# Designing a minibinder for a Deinococcus helix-turn-helix transcriptional regulator

The site on this Deinococcus helix-turn-helix transcriptional regulator poses a mixed chemical problem. Aromatic and aliphatic side chains, which favor burial, share a mostly helical surface with arginines, which need water or a polar partner. A binder has to accommodate both.

Target sequence: MTETAPPLSAPEAGEFLRRKLRERGLTQAQLAARAGIPDPGYLSHLLKGRVNVAGSKYLRAIAGVLGLTAGELRRINPALVVEEVALPALPSPDIPEGLREAGERYAAVDPLIAHPKVQAALAQAGNFYGRGPQTAPEWFRYFTSVREWIEVDP

Starting binder, 69 residues: SLRRRIEEAERLVDRLSKRYDEEGREEELIDFFRDYLAVKDEVAAAESEEEKERILRRAIRRYERLLAQ

Predicted complex (target, then binder):
């Protein structure tokens, strides 16, 4: 995936992180504690944009505490090698085994079935009359019926 | 109607995919899902309901033949 936009500036990254803090209901002190940042003043500088968080050794820990997506993290530092597996994550929704298997078996048909956001969106679809999809093929067939409505970042 | 054709196609896809899976025909199942996604893309690209229905009817006939085997 190639980002065409420039990375966020230090002030832009700081503002983005402050917005995420508000969304998560965390104080700066709580973020520092959870991310293992011993100097709260250093975190304050990152959040104010006086130091660009992109170069901070704490960036991955901050991203994990705030639940940043891979795309969001790349907006801050495009040089990071980021896979969803590499980020400490918010608790994922429970993924039914058949859905996980559909992602494994049918990624060659459409890689979106394996995408973590698609998996999560499908798992959270709860309005099945009757038992809903159970097996991998049933989940994939369901995915084909709703895939145009599933929003993921390119 | 277009909606009726879509529902008909989905029922056939459910039946074929179930058969291929139960019979352990994994490569055929993968090829079938590729075909169905291509059909859906072709329908989405079509400019009129008449063309969309024609694409679906052609696919439905193909799937019915596969089920008859």
């Amino acid at each position: 995936m190639t980002e065409t936009a420039p990375p966020l500036s230090a002030p832009e990254a700081g503002e983005f992180l402050r917005r995420k803090l508000r969304e998560r209901g965390l104080t700066q002190a709580q973020l520092a504690a959870r991310a293992g940042i011993p100097d709260p003043g250093y975190l304050s500088h990152l959040l104010k944009g006086r130091v660009n968080v992109a170069g901070s050794k704490y960036l991955r820990a901050i991203a994990g505490v705030l639940g940043l997506t891979a795309g969001e993290l790349r907006r801050i530092n495009p040089a990071l090698v980021v896979e969803e597996v590499a980020l400490p994550a918010l608790p994922s929704p429970d993924i039914p085994e058949g859905l996980r298997e559909a992602g494994e078996r049918y990624a060659a048909v459409d890689p979106l079935i394996a995408h973590p956001k698609v998996q999560a969106a499908l798992a959270q679809a709860g309005n099945f009359y009757g038992r809903g999809p159970q097996t991998a093929p049933e989940w994939f067939r369901y995915f084909t019926s709703v895939r145009e409505w599933i929003e993921v970042d390119p | 109607s277009l909606r009726r054709r879509i529902e008909e196609a989905e029922r056939l896809v459910d039946r074929l995919s179930k058969r291929y899976d139960e019979e352990g025909r994994e490569e055929e199942l993968i090829d079938f899902f590729r075909d169905y996604l291509a059909v859906k893309d072709e329908v989405a690209a079509a400019e009129s309901e008449e063309e969309k229905e024609r694409i679906l009817r052609r696919a439905i006939r193909r799937y019915e033949r596969l089920l008859a085997q």

All structures and outcomes here were computed, with each verdict resting on a predicted interface score rather than an experiment. Each candidate was made from the incumbent, the best design so far, and compared with it.

1. E7R/E26D was superior by the score and became the incumbent. Binder position 7, in helix 1, had no steady target contact either way, while shortening Glu26 in helix 2 removed a salt bridge to target Arg105. That bridge appeared dispensable, but the contacts did not explain the gain.

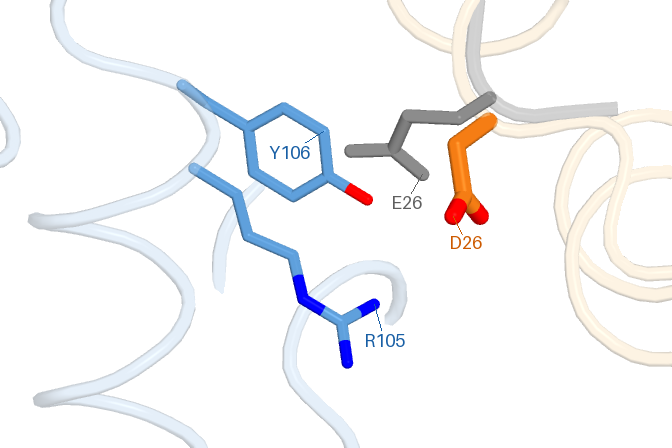
E26D beside target Arg105 and Tyr106, with the old side chain gray, the new one orange and target residues blue. The close-ups each come from a single predicted structure, whose polar contacts are dashed; the discussion ignores those that don't recur across predictions.

2. E10K/I30F gave far lower predicted affinity and was discarded. Binder Glu10 had formed a salt bridge with target Arg141, and Ile30 had rested against target Tyr106 and Val109. The candidate could not be placed confidently. Charge repulsion or crowding by the new ring could have been responsible.

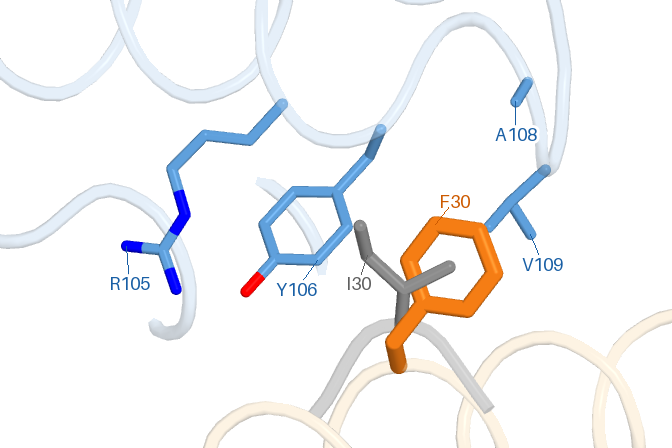
I30F with target Arg105, Tyr106, Ala108 and Val109.

3. L29I/R34V/L37Y was far inferior by the score and was dropped. In binder helix 2, Leu29 had covered target Tyr106 and Pro137, Arg34 had hydrogen-bonded to the backbone of target Ala108, and Leu37 had nestled among target Val109, Phe140 and Thr144. No reliable complex emerged. Two β-branched residues may have weakened the helix, or tyrosine may have fitted poorly.

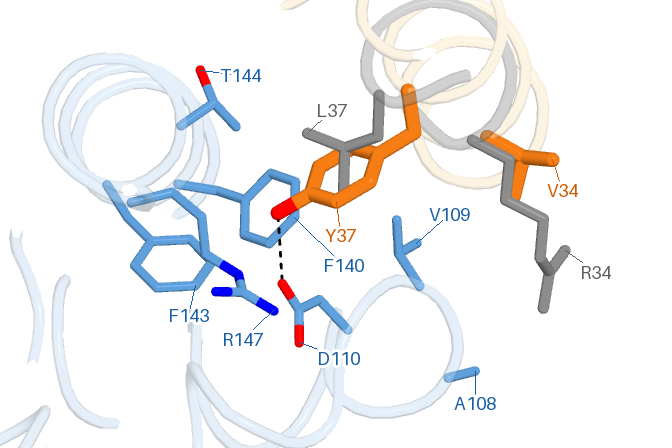
L37Y and R34V with target residues including Ala108, Val109, Phe140 and Thr144.

4. E50R left predicted affinity about the same and was not kept. Neither side chain at this helix 3 position engaged the target, which probably explains why the binder tolerated a charge reversal.

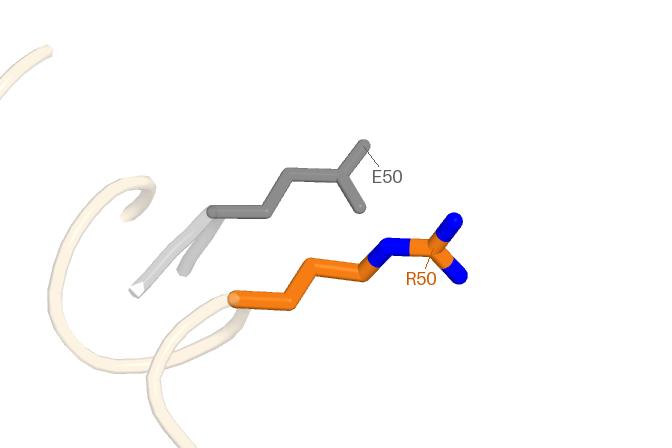
E50R, with no target residue close enough to draw.

5. S17V raised predicted affinity and was carried forward. Ser17 in binder helix 1 had only grazed target Pro137, whereas valine packed against it, plausibly a better match for the nonpolar proline ring. Target Arg141 also gained packing from binder Phe33 and lost it from binder Asp14.

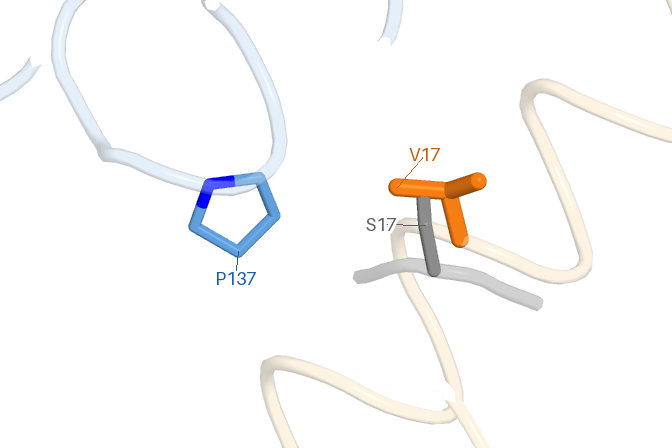
S17V beside target Pro137.

6. E10D/D26G/D41N proved inferior by the score, so the incumbent stayed. Binder Asp10 gained a salt bridge and a backbone hydrogen bond with target Arg141, but Asn41 gave up the salt bridge to target Arg147, which also lost its packing with binder Leu37. Gly26 lost only a faint touch on target Arg105. The losses at Arg147, or glycine's flexibility, may have outweighed the new bonds.

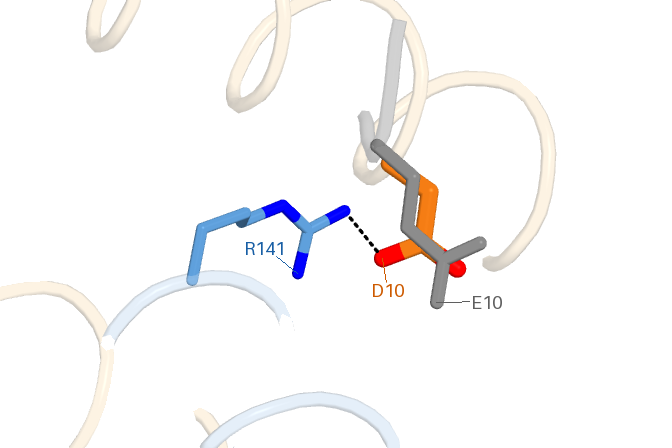
E10D beside target Arg141.

7. With D41L, predicted affinity was lower, and the mutation was rejected. Leucine at this helix 2 position made no steady target contact, and target Arg147 again lost both its salt bridge and its packing with binder Leu37. This single mutation suggested that the carboxylate mattered, perhaps partly by holding the arginine against Leu37.

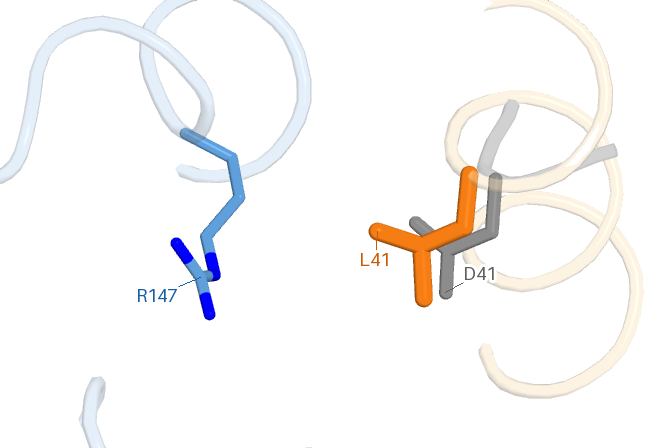
D41L beside target Arg147.

8. D21E/D26V scored about level with the incumbent and was not adopted. The longer Glu21 in binder helix 1 kept contact with target Pro137 and hydrogen-bonded to target Thr135, but approached the like charge of target Glu138. Those effects may have cancelled. Binder position 26 still only brushed target Arg105.

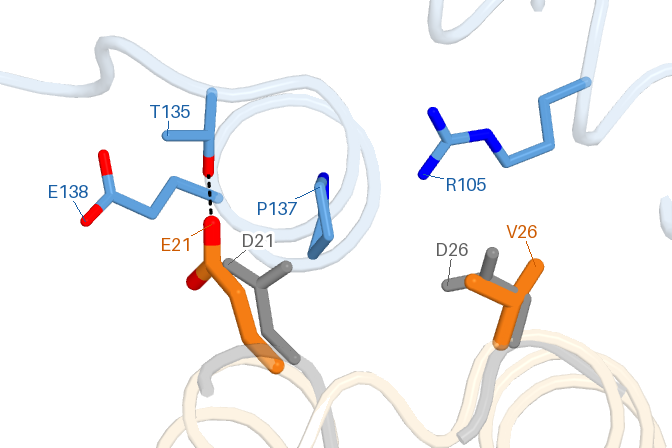
D21E and D26V with target Arg105, Thr135, Pro137 and Glu138.

9. L37W sharply lowered predicted affinity and was discarded. Binder Leu37 had fitted against target Phe140, Thr144 and Arg147, and with tryptophan no dependable binding arrangement was found. The indole was probably too bulky for a space that suited leucine.

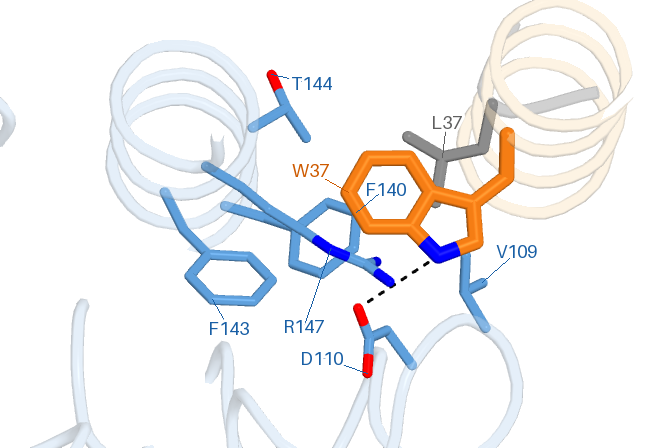
L37W with target residues including Phe140, Thr144 and Arg147.

10. K40L was superior by the score and joined the incumbent. Lys40 in binder helix 2 had lightly touched target Thr144 and Glu148. Leucine only skimmed Thr144, and binder Val13 lost its packing on target Arg141. These contacts did not account for the improvement.

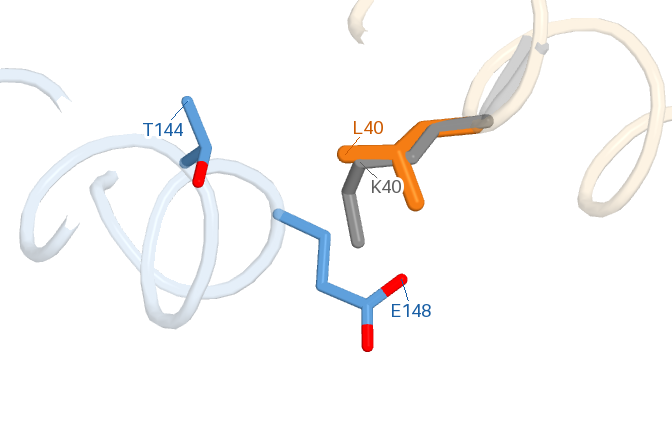
K40L with target Thr144 and Glu148.

11. Predicted affinity was far lower for F33G, which was rejected. Phe33 in binder helix 2 had spanned target Tyr106, Val109, Pro137, Phe140 and Arg141, and without it the binder's placement became uncertain. Glycine presumably emptied the hydrophobic center of the interface and may also have loosened the helix.

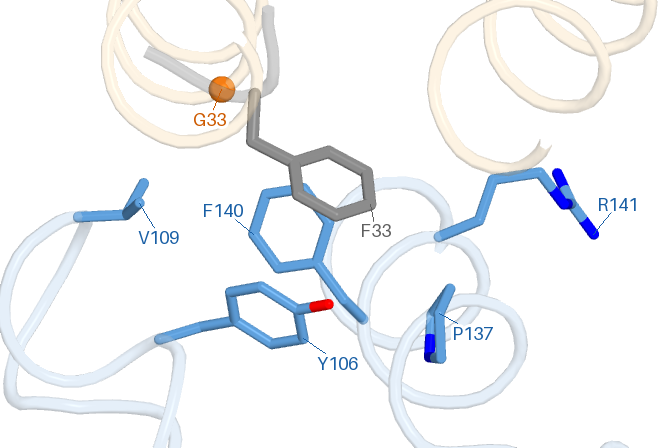
F33G with target Tyr106, Val109, Pro137, Phe140 and Arg141.

12. E50R/I55V made no appreciable difference to the score and was left behind. Both helix 3 positions lacked steady target contacts before and after. Binder Arg34 stopped packing against target Val109, apparently at little cost.

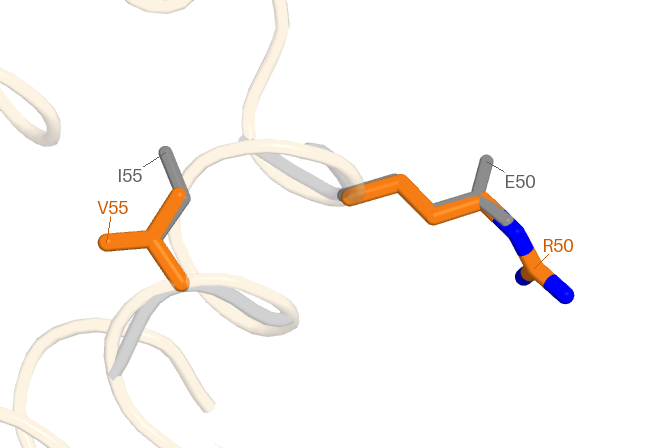
E50R and I55V, with the old binder laid onto the new pose and no target residue near enough to draw.

13. E10D, now alone, left predicted affinity essentially unchanged, so Glu10 stayed. Aspartate replaced packing on target Arg141 with a salt bridge and a backbone hydrogen bond. Among other shifts, binder Phe33 lost contact with target Val109, and binder Asp21 hydrogen-bonded to target Thr135 while nearing target Glu138. The added polar bonds brought no net benefit, perhaps because they were offset by repulsion and lost packing.

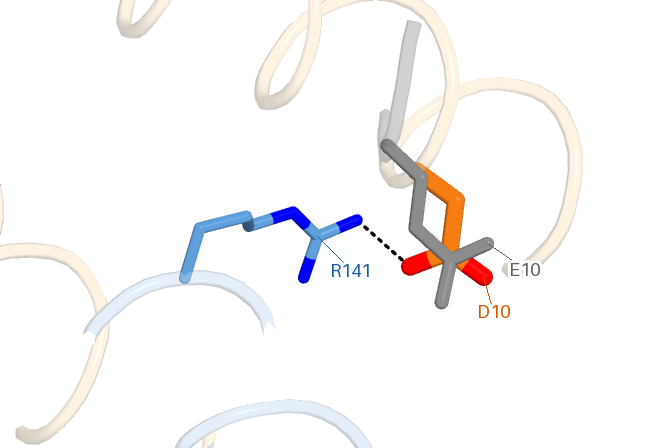
E10D with target Arg141.

14. D21S/I30E/F33I came out far inferior by the score and was dropped. Binder Asp21 had lain against target Pro137, Ile30 against target Tyr106, and Phe33 across the hydrophobic patch. The new complex was too uncertain to read. Adding a charge beside that patch while removing the aromatic ring was a plausible cause, though no mutation was isolated.

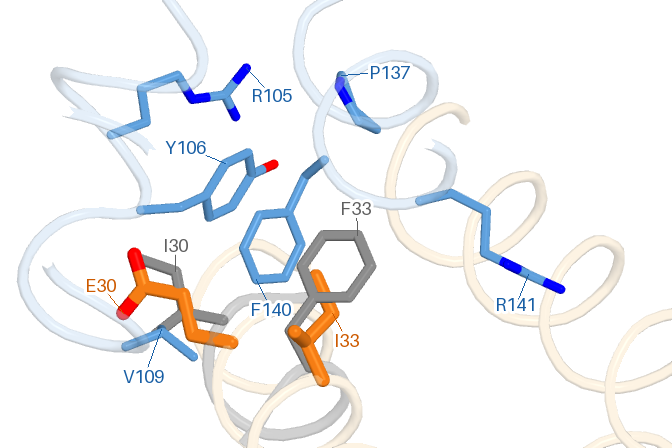
F33I and I30E with target residues including Tyr106, Val109, Pro137 and Phe140.

15. For D14E/Y36Q/L40S, predicted affinity was much lower, and the incumbent stood. Binder Glu14 failed to keep the salt bridge from Asp14 to target Arg141. Gln36 only grazed target Thr144, where Tyr36 had packed, and Ser40 made no steady contact. Binder Val13 regained packing on Arg141, but the combined losses on both helices probably counted for more.

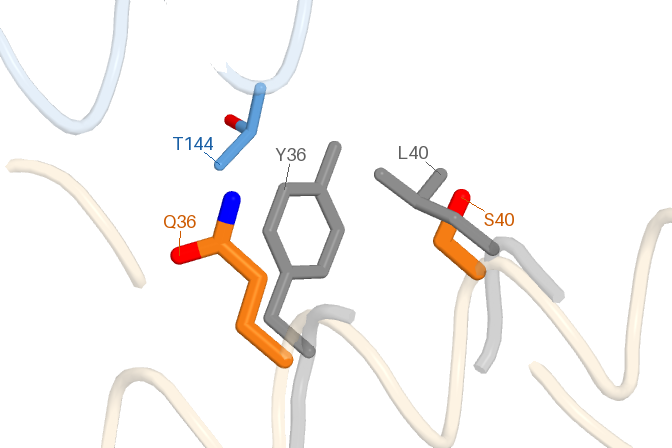
Y36Q and L40S beside target Thr144.

16. R5Y/I6R/D21H had higher predicted affinity and became the incumbent. Binder positions 5 and 6 in helix 1 made no steady target contact, and His21 packed on target Pro137 as aspartate had. Removing a negative charge near target Glu138 may have helped, but the contacts did not explain the gain or single out a mutation.

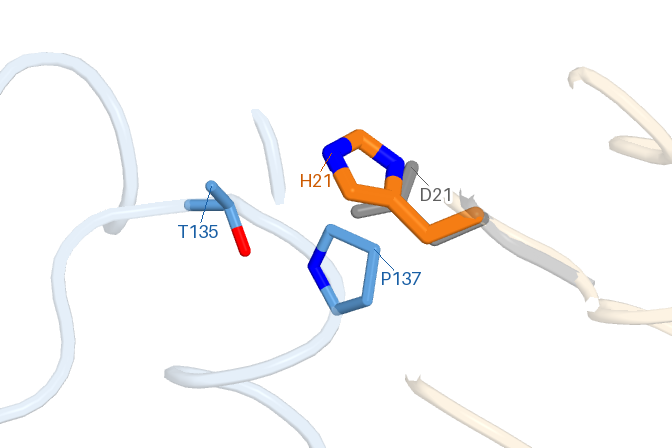
D21H with target Thr135 and Pro137.

17. H21Q/D26Q/L37Q was far inferior by the score and was not kept. Binder Leu37 had been surrounded by target Val109, Asp110, Phe140, Thr144 and Arg147, while His21 had touched target Pro137 and Asp26 had no steady partner. No trustworthy pose resulted. A polar amide in the leucine's place was the likeliest cause, although the other mutations could have contributed.

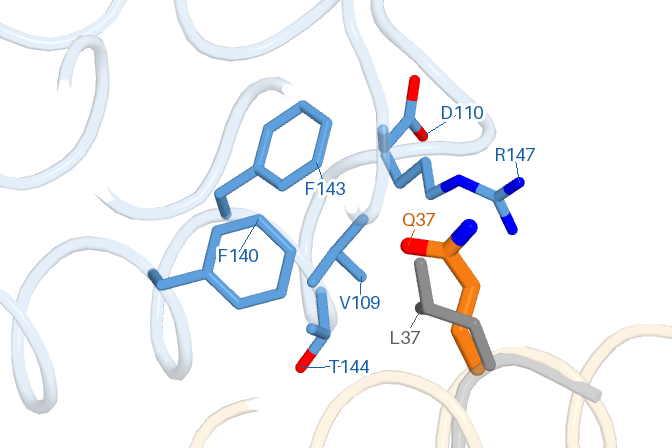
L37Q, laid onto the earlier design's pose, with target residues including Val109, Phe140, Thr144 and Arg147.

The best design was candidate 16, carrying R5Y/I6R/E7R/S17V/D21H/E26D/K40L. It was far superior to the start by the score, and its interface was predicted with confidence.

Final binder: SLRRYRREAERLVDRLVKRYHEEGRDEELIDFFRDYLAVLDEVAAAESEEEKERILRRAIRRYERLLAQ

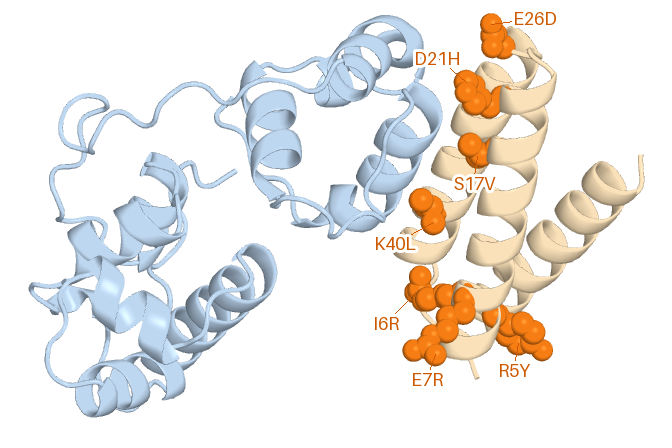
The whole final complex, with the target pale blue, the binder pale orange and side chains that differ from the start as orange spheres.

For this target, the predictions favored a hydrophobic center on binder helix 2. Aromatic Phe33 lay over target Tyr106, Val109, Pro137 and Phe140, and medium-sized, aliphatic Leu37 sat against target Phe140, Thr144 and Arg147. Binder Leu29, Ile30 and Tyr36 extended that surface, although none was tested alone. A small nonpolar side chain, Val17, suited target Pro137, and leucine was preferred to lysine at binder position 40.

Around that center, the predictions favored keeping binder Asp41 opposite target Arg147 and, on less direct evidence, Asp14 opposite target Arg141. They argued against stripping the ring from binder position 33, putting a bulky or polar residue at 37, or neutralizing 41. Extra polar bonds from binder positions 10 and 21 brought no clear advantage, and the salt bridge to target Arg105 appeared expendable.